Editing a nanobody against a DUF4911 domain protein

The target was a DUF4911 domain-containing protein from Bacteroidota: MKPPIYKTKEMESKLIIKRYKIPEDLLMDILRILFGNNIKHKIIGIQQVQNSVLLNVNFDLNSIKNREAKENMEGILADYSEYMKGLLGDTVLMLDEDDDETEY

The starting nanobody, numbered sequentially rather than by an antibody scheme, was: EVQLVESGGGLVQAGESLRLSCAASGSNVSNAPLGWYRQPPGKQREGVAAIITDTVKLYAESVKGRFAISKANAKNTVYLQMNSLRPEDTAVYYCKVIYGRRRYWGQGTQVTVSS

Folding the sequences together gives this model.
């Protein structure tokens, strides 16, 4: 299975709902992408400990705009995670191996 | 391919300022996340500052309020303004870009802050 959690819902249809954990810093950038492409979404919760927002996004993968928007926002999230991990390097000597920002 | 060249390092006294530049060539990186890292003597490389989007900038706690990251897209260049420098800021400073899902690093510029 290539993506661990994402793969459990095989892309058997072109309409999907995907849940994201969005750092508060990125929320407006992510929302601009979603509104700019008319992509339906819903804020479903807040995780105060990690200063993050839980967001459900409805993608139509038949749409080129939706596929490009999904790739764009996922790229931003991945890049944020990588740079944030480097910034926490002042304390990283006390942390475990490199983990994705994703959780269960 | 992207090539990164840092400049602006040098020897300064504590409390002084320096401005580092990182010029990118080979591709336009204006839409790519850019960051500064440093490697203090005898320590691992650590993150200093990053621009993730045009509006999102990240800083290490040890440099917040003293350092400022910026970019000039027309010059394909990212900057690090370092104010109120301290001896513990002594390090080789590297810039990094993530472009086309690849990581590119400059060769570094030495910053030495004396007491």

All structures and outcomes here reflect how a prediction model saw the interface, and none was measured in a laboratory.

The first trial made three edits in the binder's CDR2: A to V at position 50, I to L at 52 and L to F at 58. By the model, the variant was much less likely to bind than the starting design, which remained the reference. A50 had rested against target Y83, I52 against Y80 and Y83, and L58 against Y80, M84 and L87. The new residues were all hydrophobic too, yet no reliable complex emerged, suggesting that shape mattered on this patch.

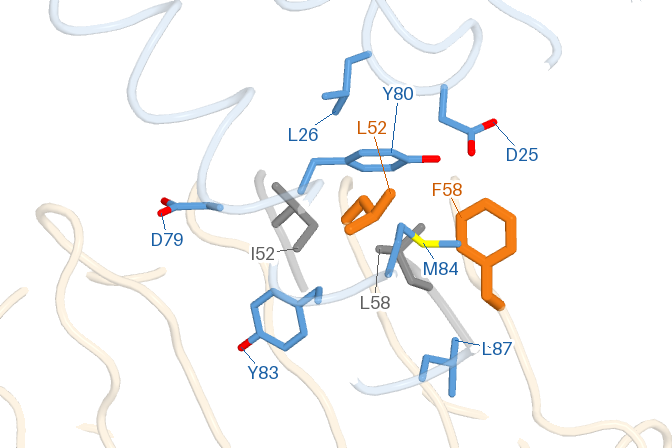
Binder edits L58F and I52L near target Y80, Y83, M84 and L87, with old side chains gray, new ones orange and target residues blue. Here and below, any dashes link polar atoms that lie close in one sampled model; the description keeps to bonds found in a majority of the models.

Trial 2 changed G to D at position 35 in CDR1 and I to K at 98 in CDR3. The predicted chance of binding fell sharply, and the model could not place the nanobody with confidence. G35 had grazed target Y83, while I98 had lain against E82 and Y83. A lysine might have paired with E82, but crowding charges around the tyrosine ring may have cost more.

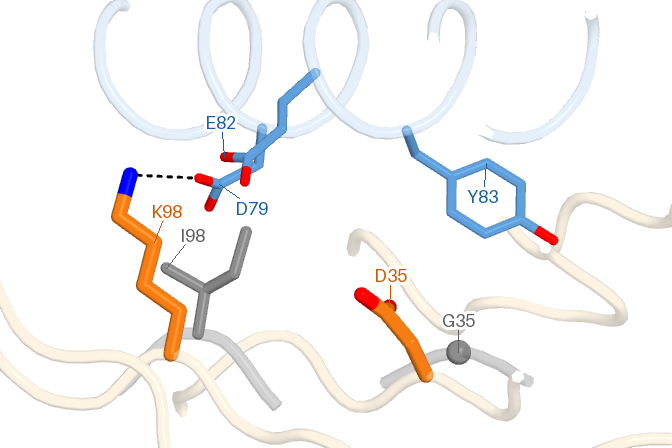
Binder edits I98K and G35D beside target D79, E82 and Y83.

In trial 3, CDR2 took V to I at position 56, L to I at 58 and Y to R at 59. Binding became far less likely in the prediction. V56 had sat against target D25, L26 and Y80, and Y59 had only brushed L87. Branching nearer the backbone at 58 could have spoiled the fit against Y80, M84 and L87, but without a dependable pose no single edit could be blamed.

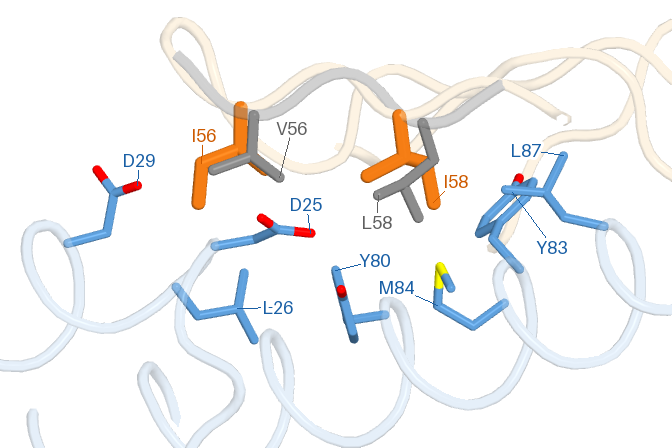
Binder edits L58I and V56I among target D25, L26, Y80, M84 and L87.

Trial 4 combined L to W at position 34 in CDR1 with T to R at 55 and V to A at 56 in CDR2. The model judged this design more likely to bind, and it became the reference. W34, like the leucine, hardly reached target Y83. R55 gave up the threonine's hydrogen bond to target D29 and lay against D29 and R32, close to the latter's like charge. A56 kept only glancing contacts with target D25, L26 and D29. These contacts did not explain the gain, though an arginine might suit the acidic surroundings.

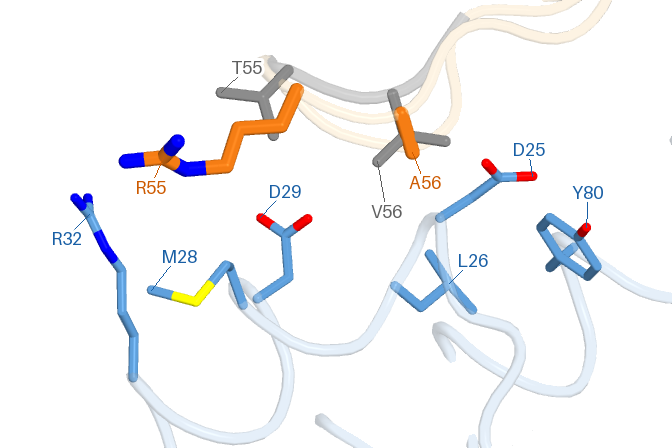
Binder edits V56A and T55R near target D25, L26, D29 and R32.

Trial 5 changed W to F at position 34, G to L at 35 and I to F at 52. This variant was much less likely to bind, by the model, and had no trustworthy pose. Binder I52 had been nestled against target D79, Y80 and Y83. A ring there, or a leucine replacing the glycine beside Y83, may have been too bulky.

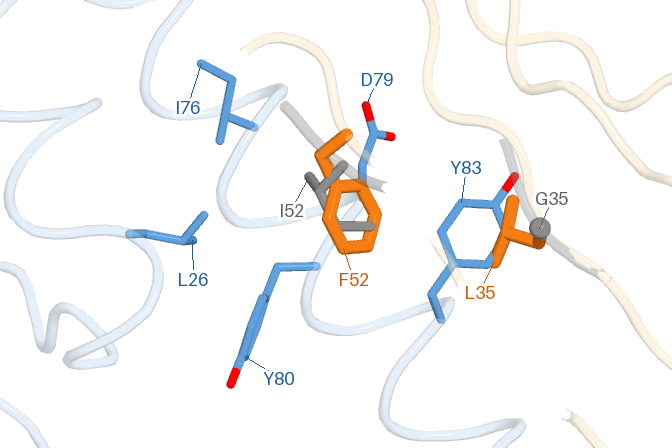
Binder edits I52F and G35L, overlaid on the earlier pose, near target D79, Y80 and Y83.

Trial 6 paired W to Y at position 34 with R to Q at 103 in CDR3. The model rated binding less likely than for the reference. Position 34 still only skimmed target Y83, and binder G35 gained a backbone hydrogen bond to that residue. R103's salt bridge to target E82, however, became a hydrogen bond from neutral glutamine. Losing the charge pair was the likelier cause, although it was not tested alone.

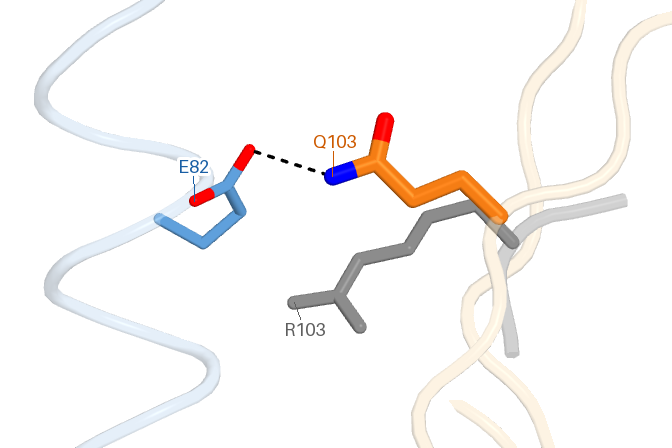
Binder edit R103Q beside target E82.

Trial 7 introduced R to P at position 55 and R to Y at 103. Predicted binding was far less likely, with no convincing arrangement of the two chains. Tyrosine could not replace the salt bridge to target E82, and proline may have distorted CDR2 where R55 had met target D29 and R32.

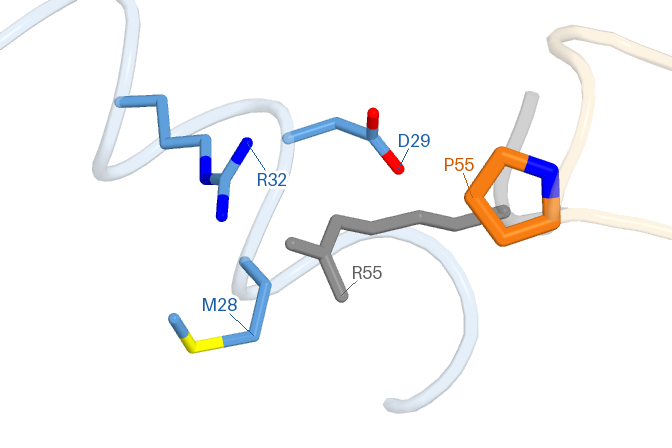
Binder edit R55P, overlaid on the earlier pose, near target M28, D29 and R32.

Trial 8 made the edits I to L at position 52, T to S at 53 and R to S at 55. The model put the chance of binding well below the reference's and left the pose uncertain. Binder T53 had both hydrogen-bonded to and rested on target D29. Serine kept the hydroxyl but lacked the methyl group, so CDR2 may have lost packing there as well as at 52 and 55.

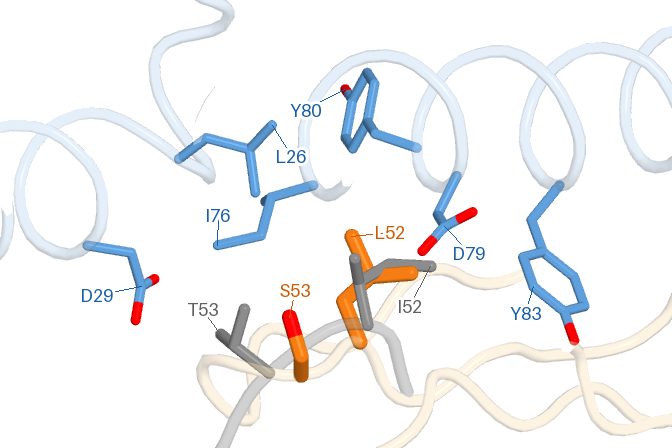
Binder edits I52L and T53S, overlaid on the earlier pose, near target D29, Y80 and Y83.

In trial 9 the edits were R to E at position 55 and A to D at 56. The result was much less likely to bind in the model's view, and no firm pose was found. Glutamate might have suited target R32, but both new carboxylates would have been near target D29, and one near D25, making repulsion a reasonable explanation.

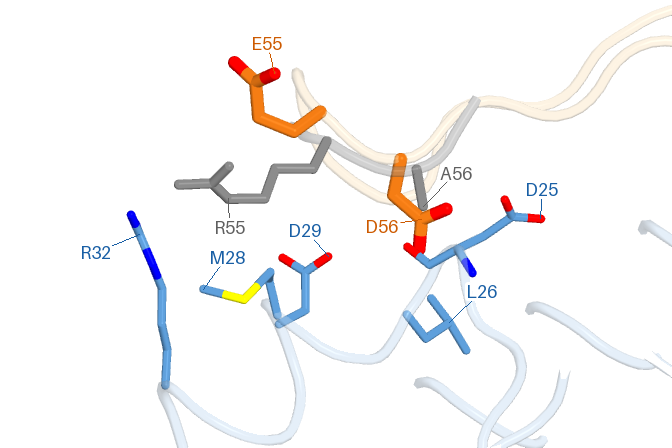
Binder edits A56D and R55E, overlaid on the earlier pose, near target D25, D29 and R32.

Trial 10 brought together I to L at position 52, I to T at 98 and R to K at 103. The modelled likelihood of binding dropped steeply, leaving no credible complex. Lysine kept the charge facing target E82 but had less reach, and threonine offered less hydrophobic surface to Y83. Leucine at 52 had now appeared in three heavy losses, always with other edits.

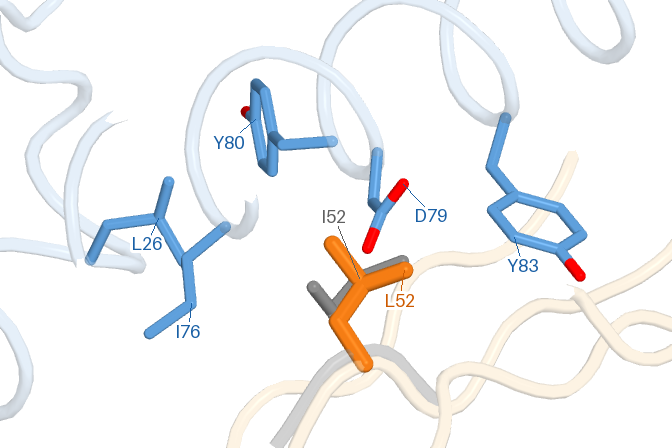
Binder edit I52L, overlaid on the earlier pose, near target D79, Y80 and Y83.

Trial 11 changed I to T at position 98 and R to K at 101, both in CDR3. Binding was more likely, by the model, and this design took over as the reference. Where isoleucine had only packed, T98 hydrogen-bonded to target E82 and Y83, added a backbone hydrogen bond to Y83 and still lay against it. Binder framework residue Y37 lost its contact with Y83. Position 101 made no lasting contact before or after, so the threonine was the probable source of the gain, and the previous trial's loss more plausibly came from its companions.

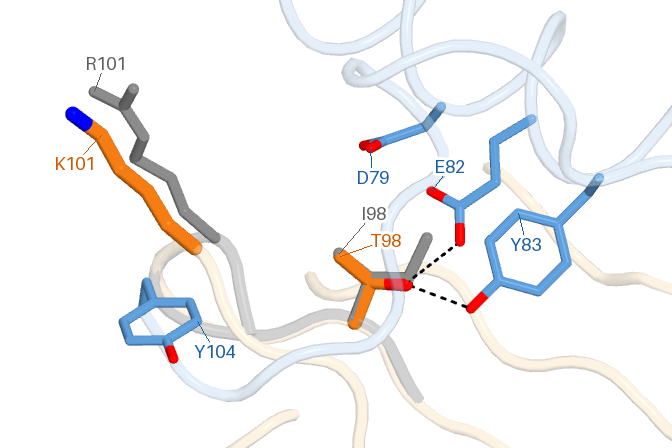
Binder edits I98T and R101K, with the old binder overlaid on the new pose, near target D79, E82 and Y83.

Trial 12 tested G to S at position 35 and L to W at 58. The model found the variant far less likely to bind and could not settle its position. Binder L58 had fitted among target D25, Y80, M84 and L87, where an indole was probably too large. Even serine may have crowded the space beside target Y83.

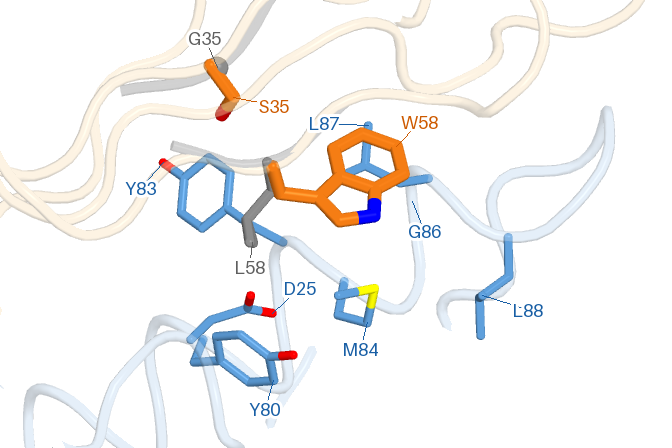
Binder edits L58W and G35S, overlaid on the earlier pose, near target Y80, Y83, M84 and L87.

Trial 13 changed R to I at position 55 and Y to D at 59. The outcome was a large fall in the predicted chance of binding. Binder R55 by now lay against target M28, still near R32, and Y59 just reached L87. Isoleucine would have removed a like-charge pairing, yet no reliable pose remained, and these sparse contacts did not account for the loss.

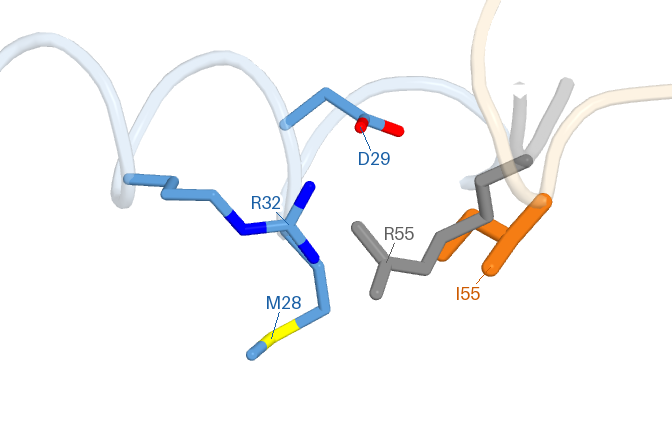
Binder edit R55I near target M28, D29 and R32.

Trial 14 put in G to W at position 35 and A to L at 50. By the model, binding was again much less likely, with the pose unresolved. Both small residues had bordered target Y83, so enlarging them probably filled the room its ring needed.

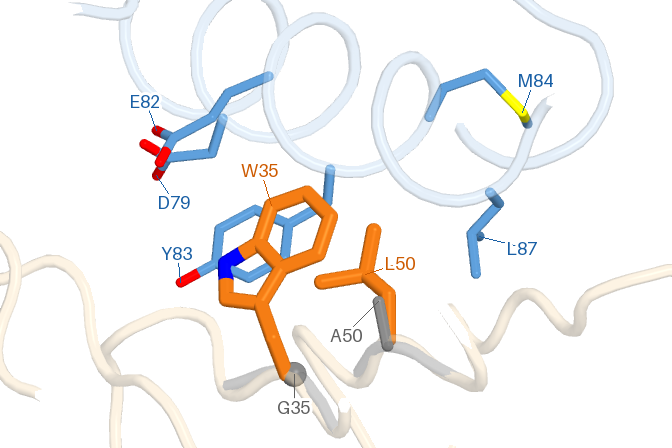
Binder edits G35W and A50L, overlaid on the earlier pose, around target Y83, M84 and L87.

Trial 15 made the edits T to L at position 98 and R to K at 102. This design was less likely to bind, according to the model. L98 lay against target D79, E82 and Y83 but lost the threonine's hydrogen bonds, while CDR3 position 102 still had no stable contact. Binder G35 and K96 gained backbone hydrogen bonds to Y83, and Y37 touched it again, without making up the difference. That supported a preference for a small hydroxyl side chain at 98.

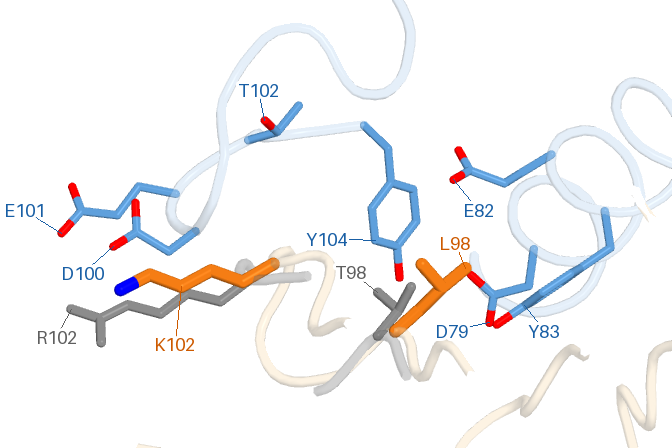
Binder edits T98L and R102K near target D79, E82 and Y83.

Trial 16 changed G to T at position 35, T to R at 53 and Y to F at 59. The model considered binding far less likely and offered no secure pose. Binder T53 had hydrogen-bonded to target D29 and fitted against D29 and I76. Arginine complemented the aspartate's charge but may have been too long, and threonine at 35 added bulk beside target Y83.

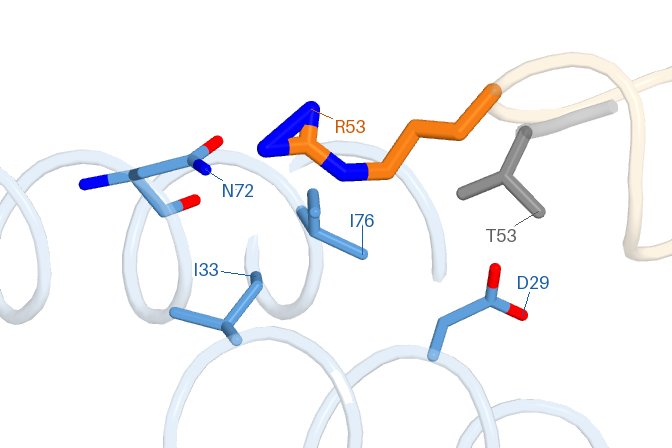
Binder edit T53R, overlaid on the earlier pose, near target D29, I33 and I76.

The best design overall came from trial 11, carrying W34, R55, A56, T98 and K101. By the model it was much more likely to bind than the start, and its interface was predicted with confidence.

Its sequence was: EVQLVESGGGLVQAGESLRLSCAASGSNVSNAPWGWYRQPPGKQREGVAAIITDRAKLYAESVKGRFAISKANAKNTVYLQMNSLRPEDTAVYYCKVTYGKRRYWGQGTQVTVSS

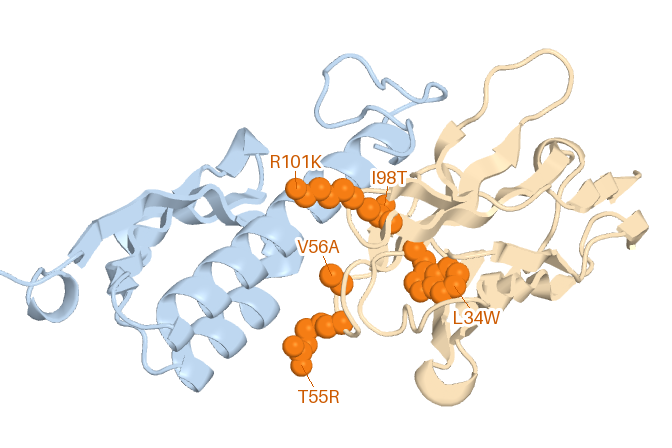
The whole final complex, with the target pale blue, the binder pale orange and side chains that differ from the start as orange spheres.

The predictions favored a close fit around target Y83, made by binder P33, A50, I52, K96 and T98, with glycine left at 35. They favored L58 against target Y80, M84 and L87, and a backbone hydrogen bond from framework G47 to target G86. Target E82 appeared best served by positive K96 and R103 together with the hydroxyl of T98, and target D29 by the compact, hydrogen-bonding T53. R55 and A56 were favored along with W34, though their separate contributions were unknown.

The predictions argued against added bulk at binder positions 35, 50 and 58, a reshaped side chain at 52, acids at 55 and 56, and a neutral residue at 103. Because every trial combined edits, these preferences remained inferences.